# Tuning a nanobody against RsfS, one mutation at a time

The target was the bacterial ribosomal silencing factor RsfS.

Target sequence: MTVKKTQKAEQDTDKSIELYVNAVLGKKALNIVALDVRGLTSVADFFIVCSGRSNRQVAAIADFVERTLKKAGIKPLSVEGKNEGLWVLLDYGDVIIHVFYETVRKFYDLEGLWSDAKRVVTDSMTEKTNNIGESEIYVE

Starting nanobody (numbered sequentially, not by an antibody scheme): QLQLVESGGGLVQAGGSMRLSCAASGTSNILIMGWHRQAPGKQRELVAKIISVFAIYDDSVKGRFTISRDNTKNTVYLQMNSLKVEDTAVYYCAAHLFSDMFYTYWGQGTQVTVSS

Structure prediction before any mutation:
């Protein structure tokens, strides 16, 4: 019985990241990129990287993500940087969500540091790639 | 005002090991701590850094160097194993605050010399 749960969880990895992506999309985060970092680091399976237009929007995105995932029974291991709103790290174990103020994101170029990581695309990302203004999604 | 103090540098034989330490004083609001190095006549380059819970390494040191951080002491360590002559450089501690992400705080540097 436990083997089926383990195998299903492994086979549904992209579907479980969908919940995290939806949480980020729900507060109009910008420039959402998902990276498969398995085999590149031991601290997580996936990074989700996104931006806010201001430090207050960054903090608001982080708050919304936390509340949304809590409703789904998902609690973070840690949340860092929310008070400053420049780079918030929401560590959910298998997934780490990075919410950046956009200029900080460009400066540190986290995606460039993980350039060998496969870009991951979920159904909700493809549905919203052309929705400019309230929500912006990049697959790259 | 943040101050970074490195220690642990010196002379070591090729194939040997050395541990560098960098203690930060003046604030506890540090997101990134790490190490850069500058060989004679070369640009200062990243060696390793730790961002919150995860570490990033330059490819030239991966598997040989290990960065770790003690958040209770605001101290970062660099364990250097299997040292090579090309690891000879001045090693600088670097830090970035959550509140001031574009400003890099630097230590004074510590010399590491690897002899054949």
């Amino acid at each position: 019985m436990t083997v089926k749960k383990t195998q299903k969880a492994e086979q549904d990895t992209d579907k479980s990241i969908e919940l995290y992506v939806n949480a980020v999309l729900g507060k109009k985060a910008l420039n959402i990129v998902a990276l498969d970092v398995r085999g590149l680091t031991s601290v997580a399976d996936f990074f989700i990287v996104c931006s806010g237009r201001s430090n207050r929007q960054v903090a608001a995105i982080a708050d919304f993500v936390e509340r949304t995932l809590k409703k789904a029974g998902i609690k973070p291991l840690s949340v860092e940087g929310k008070n400053e709103g420049l780079w918030v790290l929401l560590d959910y174990g298998d997934v780490i969500i990075h919410v950046f103020y956009e200029t900080v994101r460009k400066f540190y170029d986290l995606e460039g540091l993980w350039s060998d990581a496969k870009r991951v695309v979920t159904d909700s990302m493809t549905e919203k790639t052309n929705n400019i203004g309230e929500s912006e999604i990049y697959v790259e | 005002q943040l101050q970074l103090v490195e220690s642990g540098g010196g002379l070591v034989q090729a194939g040997g090991s050395m541990r560098l330490s960098c203690a930060a004083s003046g604030t506890s609001n540090i997101l990134i701590m790490g190490w850069h190095r500058q060989a004679p006549g070369k640009q200062r380059e990243l060696v390793a850094k730790i961002i919150s819970v995860f570490a990033i390494y330059d490819d030239s040191v991966k598997g040989r160097f290990t960065i770790s951080r003690d958040n209770t002491k605001n101290t970062v360590y660099l364990q250097m194993n299997s040292l090579k002559v090309e690891d000879t450089a001045v090693y600088y501690c670097a830090a970035h605050l959550f509140s001031d992400m574009f400003y890099t705080y630097w230590g004074q540097g510590t010399q590491v010399t690897v002899s054949s």

All structures and binding outcomes here came from computational predictions, and none was measured.

## Trial 1: F98->K

If I had to sum up the predicted effect of F98->K in a word, it'd be "worse". In the starting design, which served as the first baseline, F98 of the binder's CDR3 rested against the target's E80, G81 and E84. With lysine there, the complex could not be modelled reliably. A positive charge might seem a natural partner for glutamates, but it apparently could not replace the broad surface of the ring.

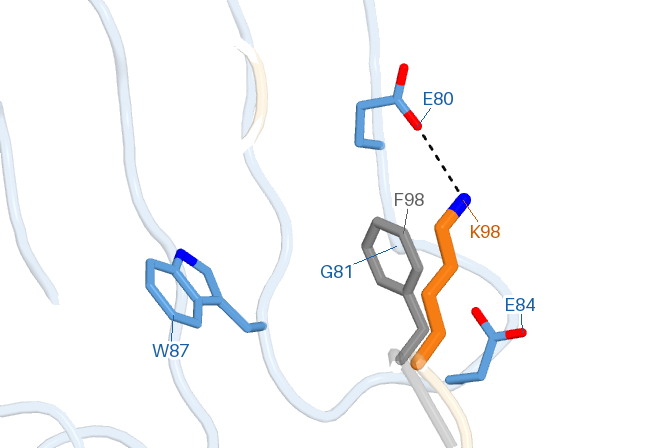
The binder's F98->K near target E80, G81, E84 and W87, with the old side chain in gray, the new one in orange and target residues in blue. Here and below, any dashes link polar atoms that lie close in one sampled model; the text goes by what most predictions agree on, which may be fewer bonds.

## Trial 2: I56->Y

Here's my read on I56->Y: probably a loss in predicted affinity. I56, in CDR2, lay against the target's helical L113, a pairing of two aliphatic side chains. The tyrosine variant had no dependable binding pose, so its contacts were unknown. A longer, more polar side chain may have been hard to accommodate there, and the baseline kept isoleucine.

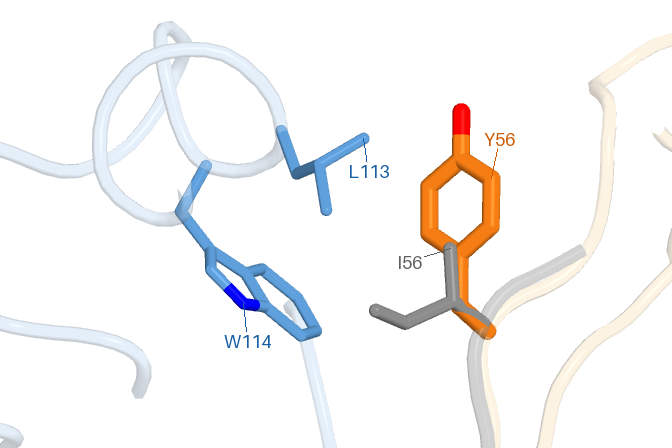
I56->Y beside target L113 and W114, with the variant laid onto the baseline's pose.

## Trial 3: H96->S

When the binder underwent H96->S, its complex with the target was predicted to form less readily. H96, in CDR3, had both hydrogen-bonded to the target's Y108 and leaned against it. Serine left the binder's placement uncertain. Although serine can form hydrogen bonds, it was probably too short to stand in for the imidazole ring, and histidine stayed.

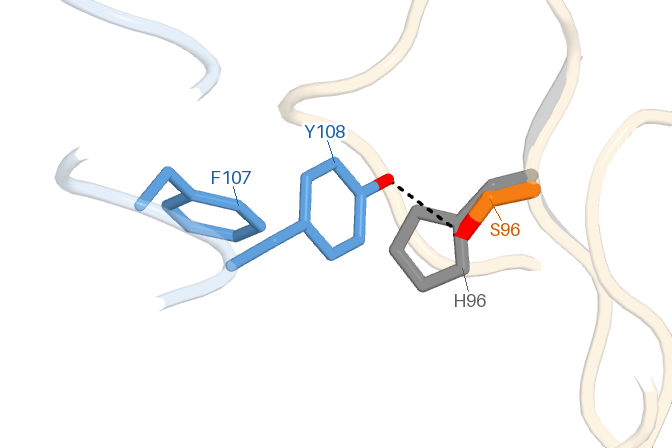
H96->S with target F107 and Y108.

## Trial 4: L31->F

In summary, L31->F moved predicted binding in no clear direction. L31, in CDR1, touched the target's W87, and phenylalanine reached both W87 and L89 on the same strand. Elsewhere, binder V53 gained a contact with target V43, while binder N29 lost its hydrogen bond to target E84. These changes may have offset one another, and the baseline was unchanged.

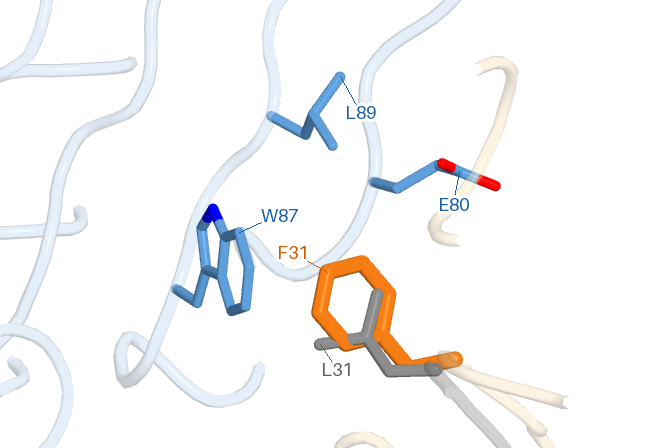
L31->F with target E80, W87 and L89.

## Trial 5: S99->F

The predicted outcome of S99->F for engagement of the target was a loss. S99, in CDR3, only grazed the target's E84 and L86. A large hydrophobic group could in principle have extended that contact, but no convincing complex emerged. The loop may have needed a small residue here, and the mutation was dropped.

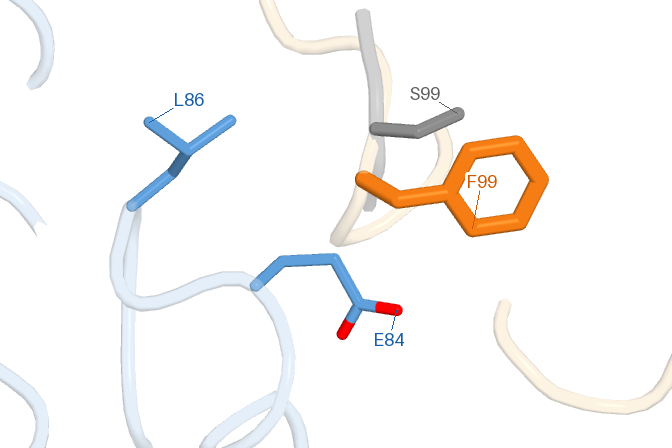
S99->F next to target E84 and L86.

## Trial 6: S99->D

Under S99->D, computed binding to the target was worse. Serine's light touch on target E84 and L86 again gave way to an unresolved pose. Aspartate might have been repelled by E84, although charge would not explain the phenylalanine result. A reading that fit both was that this part of CDR3 preferred a small, neutral side chain, and serine remained.

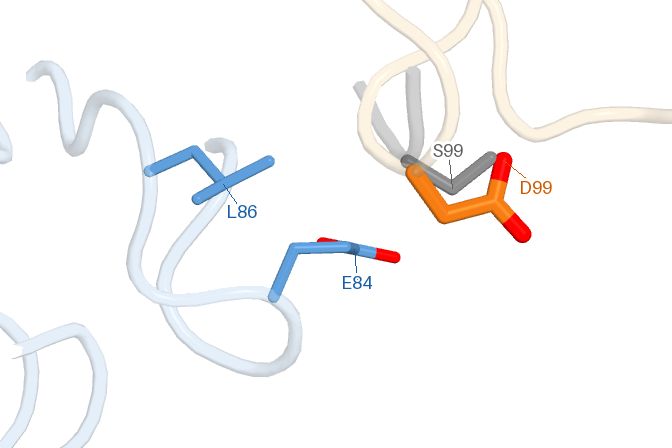
S99->D next to target E84 and L86.

## Trial 7: M101->V

If I had to sum up the prediction for M101->V briefly, it'd be "far better". M101, in CDR3, contacted the target's L86, W87, V104 and Y108, and its backbone hydrogen-bonded to Y108. Valine kept all of this except the W87 contact. Nearby, binder F98 gained target L89, while binder N29 lost its hydrogen bond to target E84 and binder F102 lost touch with target T103.

The contacts alone did not explain so large a gain. Methionine is long and flexible, whereas valine is compact and branches close to the backbone, so it may have let the loop sit more snugly on this hydrophobic patch. The variant became the new baseline.

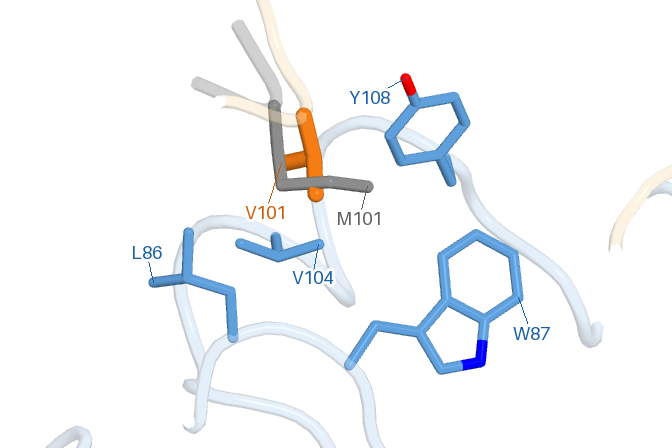
M101->V among target L86, W87, V104 and Y108.

## Trial 8: V101->P

My read on V101->P was that it probably made no real difference to predicted affinity. Proline retained valine's contacts with target L86, V104 and Y108, and binder F102 regained target T103. The backbone hydrogen bond to Y108 also survived. Since proline has no backbone NH, that bond presumably used the carbonyl oxygen. The site seemed content with either compact, nonpolar residue, and the baseline kept valine.

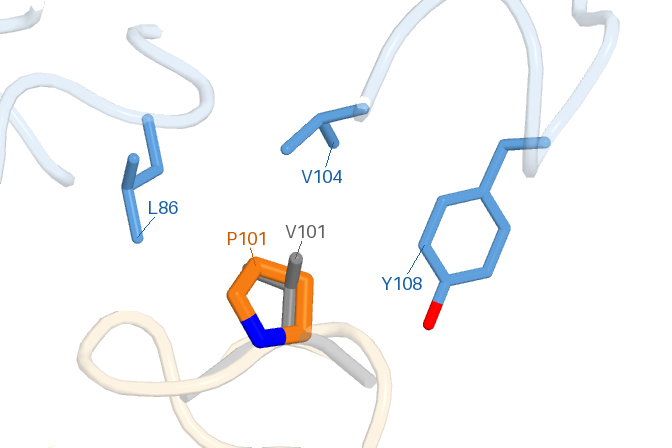
V101->P among target L86, V104 and Y108.

## Trial 9: S52->H

With S52->H in the binder, the complex was expected to form about as readily as before. In the baseline, S52 of CDR2 hydrogen-bonded to the target's E80 and touched L89. Histidine kept both interactions and also reached target D91, with packing and a hydrogen bond. The bond between binder N29 and target E84 returned as well.

Polar groups must shed water to pair up, which may be why the extra hydrogen bonds brought no clear benefit. The mutation was not carried forward.

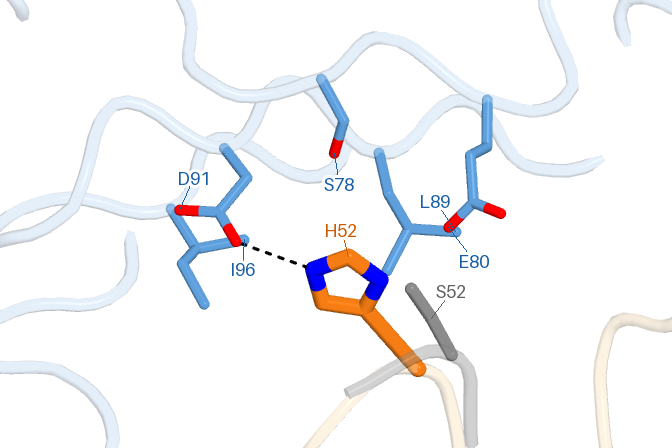
S52->H with target residues including E80, L89 and D91.

## Trial 10: F54->I

In summary, F54->I moved predicted binding upward. In the baseline, F54 of CDR2 sat against the target's F47, H98, L110 and W114. Isoleucine held on to F47 and W114, gave up H98 and L110, and picked up target I96. Binder N29 also recovered its hydrogen bond to target E84.

Both side chains are hydrophobic, so shape was the likely difference, with a branched chain perhaps fitting against the target's strands better than a flat ring. The new baseline carried both M101->V and F54->I.

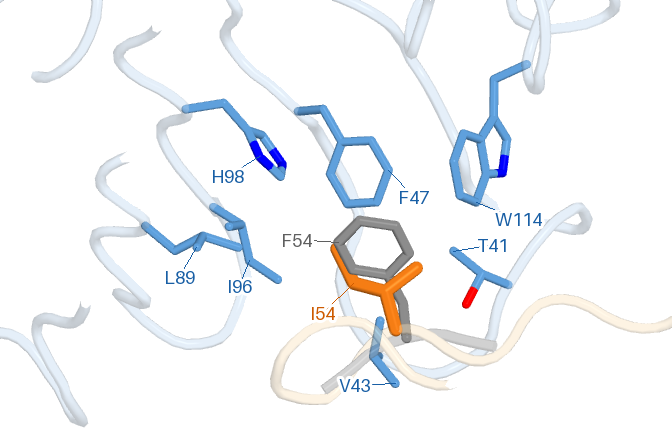
F54->I with target residues including F47, I96, H98 and W114.

## Trial 11: F98->L

The outcome of F98->L for modelled engagement of the target was a heavy loss. F98 of CDR3 now spanned the target's E80, G81, E84 and L89, and the leucine variant could not be placed on the target with any certainty. Leucine preserved hydrophobicity but lacked the flat aromatic face. Together with the lysine result, this suggested that the ring itself mattered, perhaps because it could lie close over the target's glycine. Phenylalanine stayed.

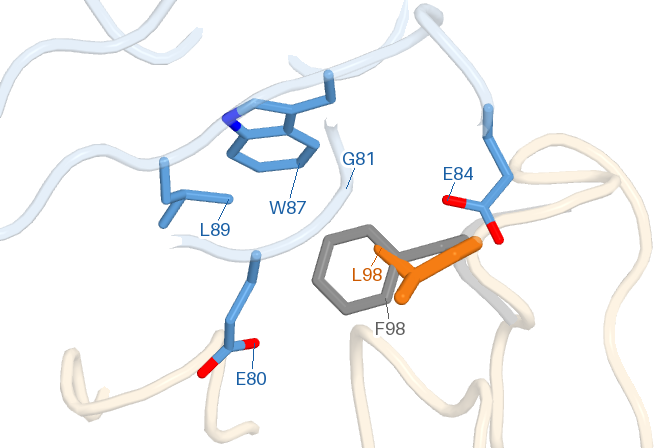
F98->L with target E80, G81, E84, W87 and L89.

## Trial 12: V101->Y

Under V101->Y, predicted binding was far worse. Valine had nestled against target L86, V104 and Y108 while its backbone bonded to Y108, but tyrosine yielded no trustworthy arrangement of the complex. Size offered a consistent interpretation of this CDR3 position: compact valine and proline fared well, while the longer methionine and bulky tyrosine both fell far behind. The baseline retained valine.

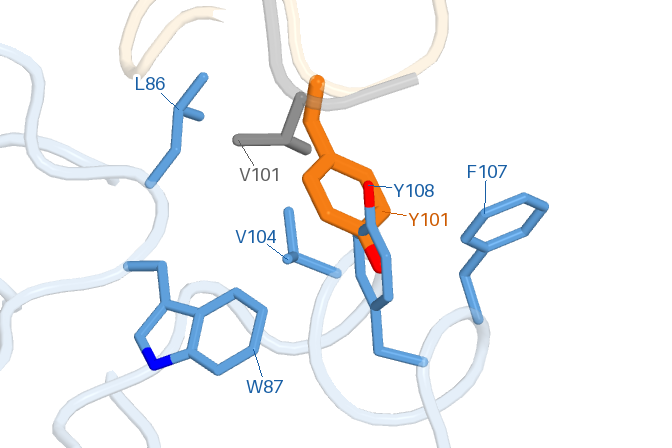
V101->Y laid onto the baseline's pose, with target L86, W87, V104, F107 and Y108.

## Trial 13: L31->F

If I had to sum up the prediction for L31->F on this baseline, it'd be "far worse". As before, phenylalanine extended the CDR1 contact from target W87 to include L89. This time, however, binder F98 lost its own contact with L89, which it had not made in the starting design.

The two binder rings may have competed for the same space. Leucine stayed, and the lesson was that a mutation that looked neutral on one baseline could be costly on another.

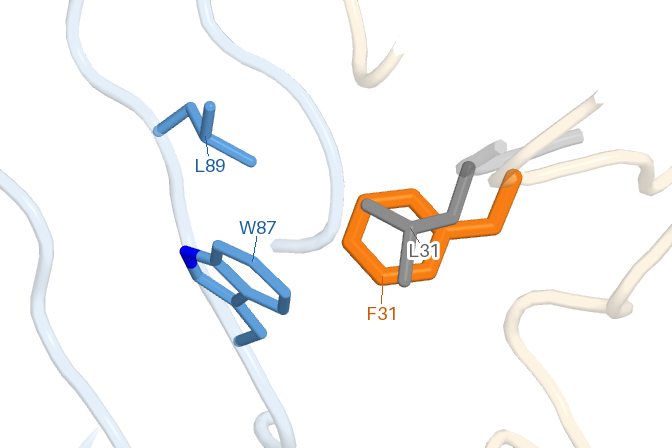
L31->F beside target W87 and L89.

## Trial 14: D100->I

Here's my read on D100->I: probably a large loss in computed affinity. D100, in CDR3, merely brushed the target's L86, and isoleucine made no consistent contact with the target. So small a change in contacts did not account for the result. Aspartate may have supported the loop's shape or suited a position exposed to water, and it remained in the baseline.

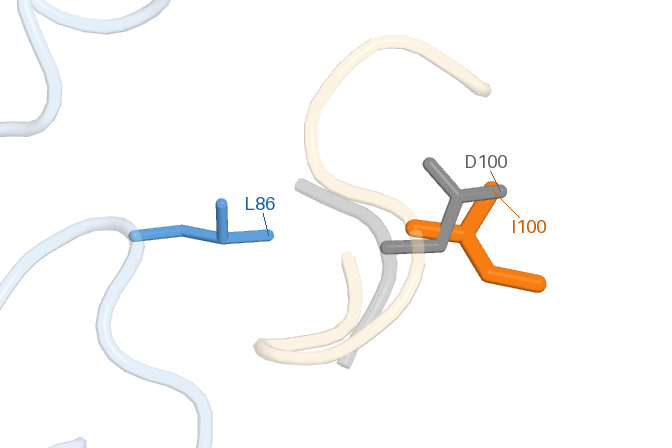
D100->I near target L86.

## Trial 15: I51->L

When the binder underwent I51->L, the complex was predicted to form far less readily. I51, in CDR2, pressed against the target's W87, whereas the leucine variant had no well-defined binding mode. The two residues are isomers that differ in where they branch. Branching next to the backbone may therefore have mattered for meeting the tryptophan or for holding CDR2 in shape. The mutation was not kept.

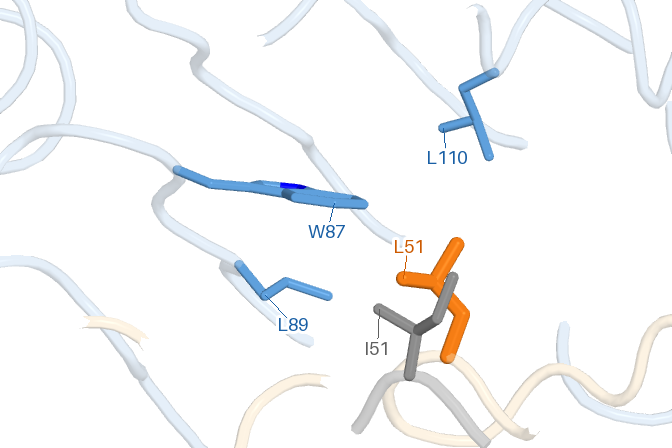
I51->L with target W87, L89 and L110.

## The resulting design

The best design overall combined M101->V and F54->I. It was predicted to bind far better than the starting nanobody, and its interface was modelled with confidence.

Final sequence: QLQLVESGGGLVQAGGSMRLSCAASGTSNILIMGWHRQAPGKQRELVAKIISVIAIYDDSVKGRFTISRDNTKNTVYLQMNSLKVEDTAVYYCAAHLFSDVFYTYWGQGTQVTVSS

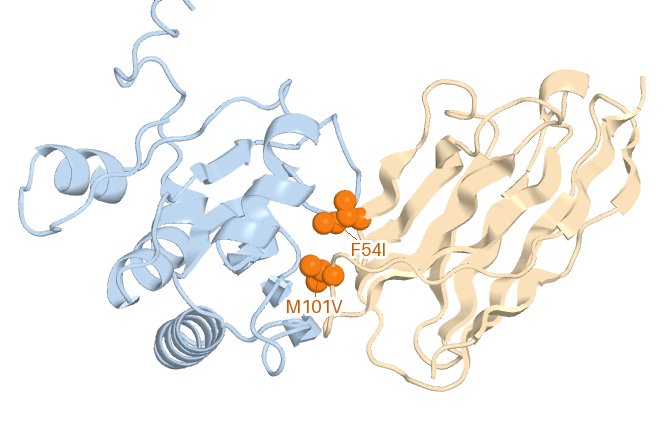
The whole final complex, with the target in pale blue, the binder in pale orange and the side chains changed by F54->I and M101->V as orange spheres.

## What RsfS wanted from a binder

The predictions favored well-fitted nonpolar side chains, with CDR3 carrying much of the interface. Binder position 101 did best with a compact residue, valine or proline, against target L86, V104 and Y108, along with a backbone hydrogen bond to Y108. Position 98 favored phenylalanine across target E80, G81, E84 and L89, and position 96 favored histidine bonded to target Y108.

In CDR2, the predictions preferred isoleucine at 54 against target F47, I96 and W114, at 51 against target W87, and at 56, which began against target L113. Position 52 accepted serine or histidine as a partner for target E80. In CDR1, leucine at 31 was the safer neighbor for target W87. Binder N29, I32, V53 and F102 completed the interface, but their preferences went untested.

The predictions argued against long or bulky side chains at binder position 101, aromatic rings at 31, 54 and 56, and removing the rings at 96 and 98. They also favored leaving the binder's S99 and D100 alone despite their faint contacts, and treating even a swap as mild as I51->L with caution. On this surface, the shape of a side chain appeared to matter more than adding contacts.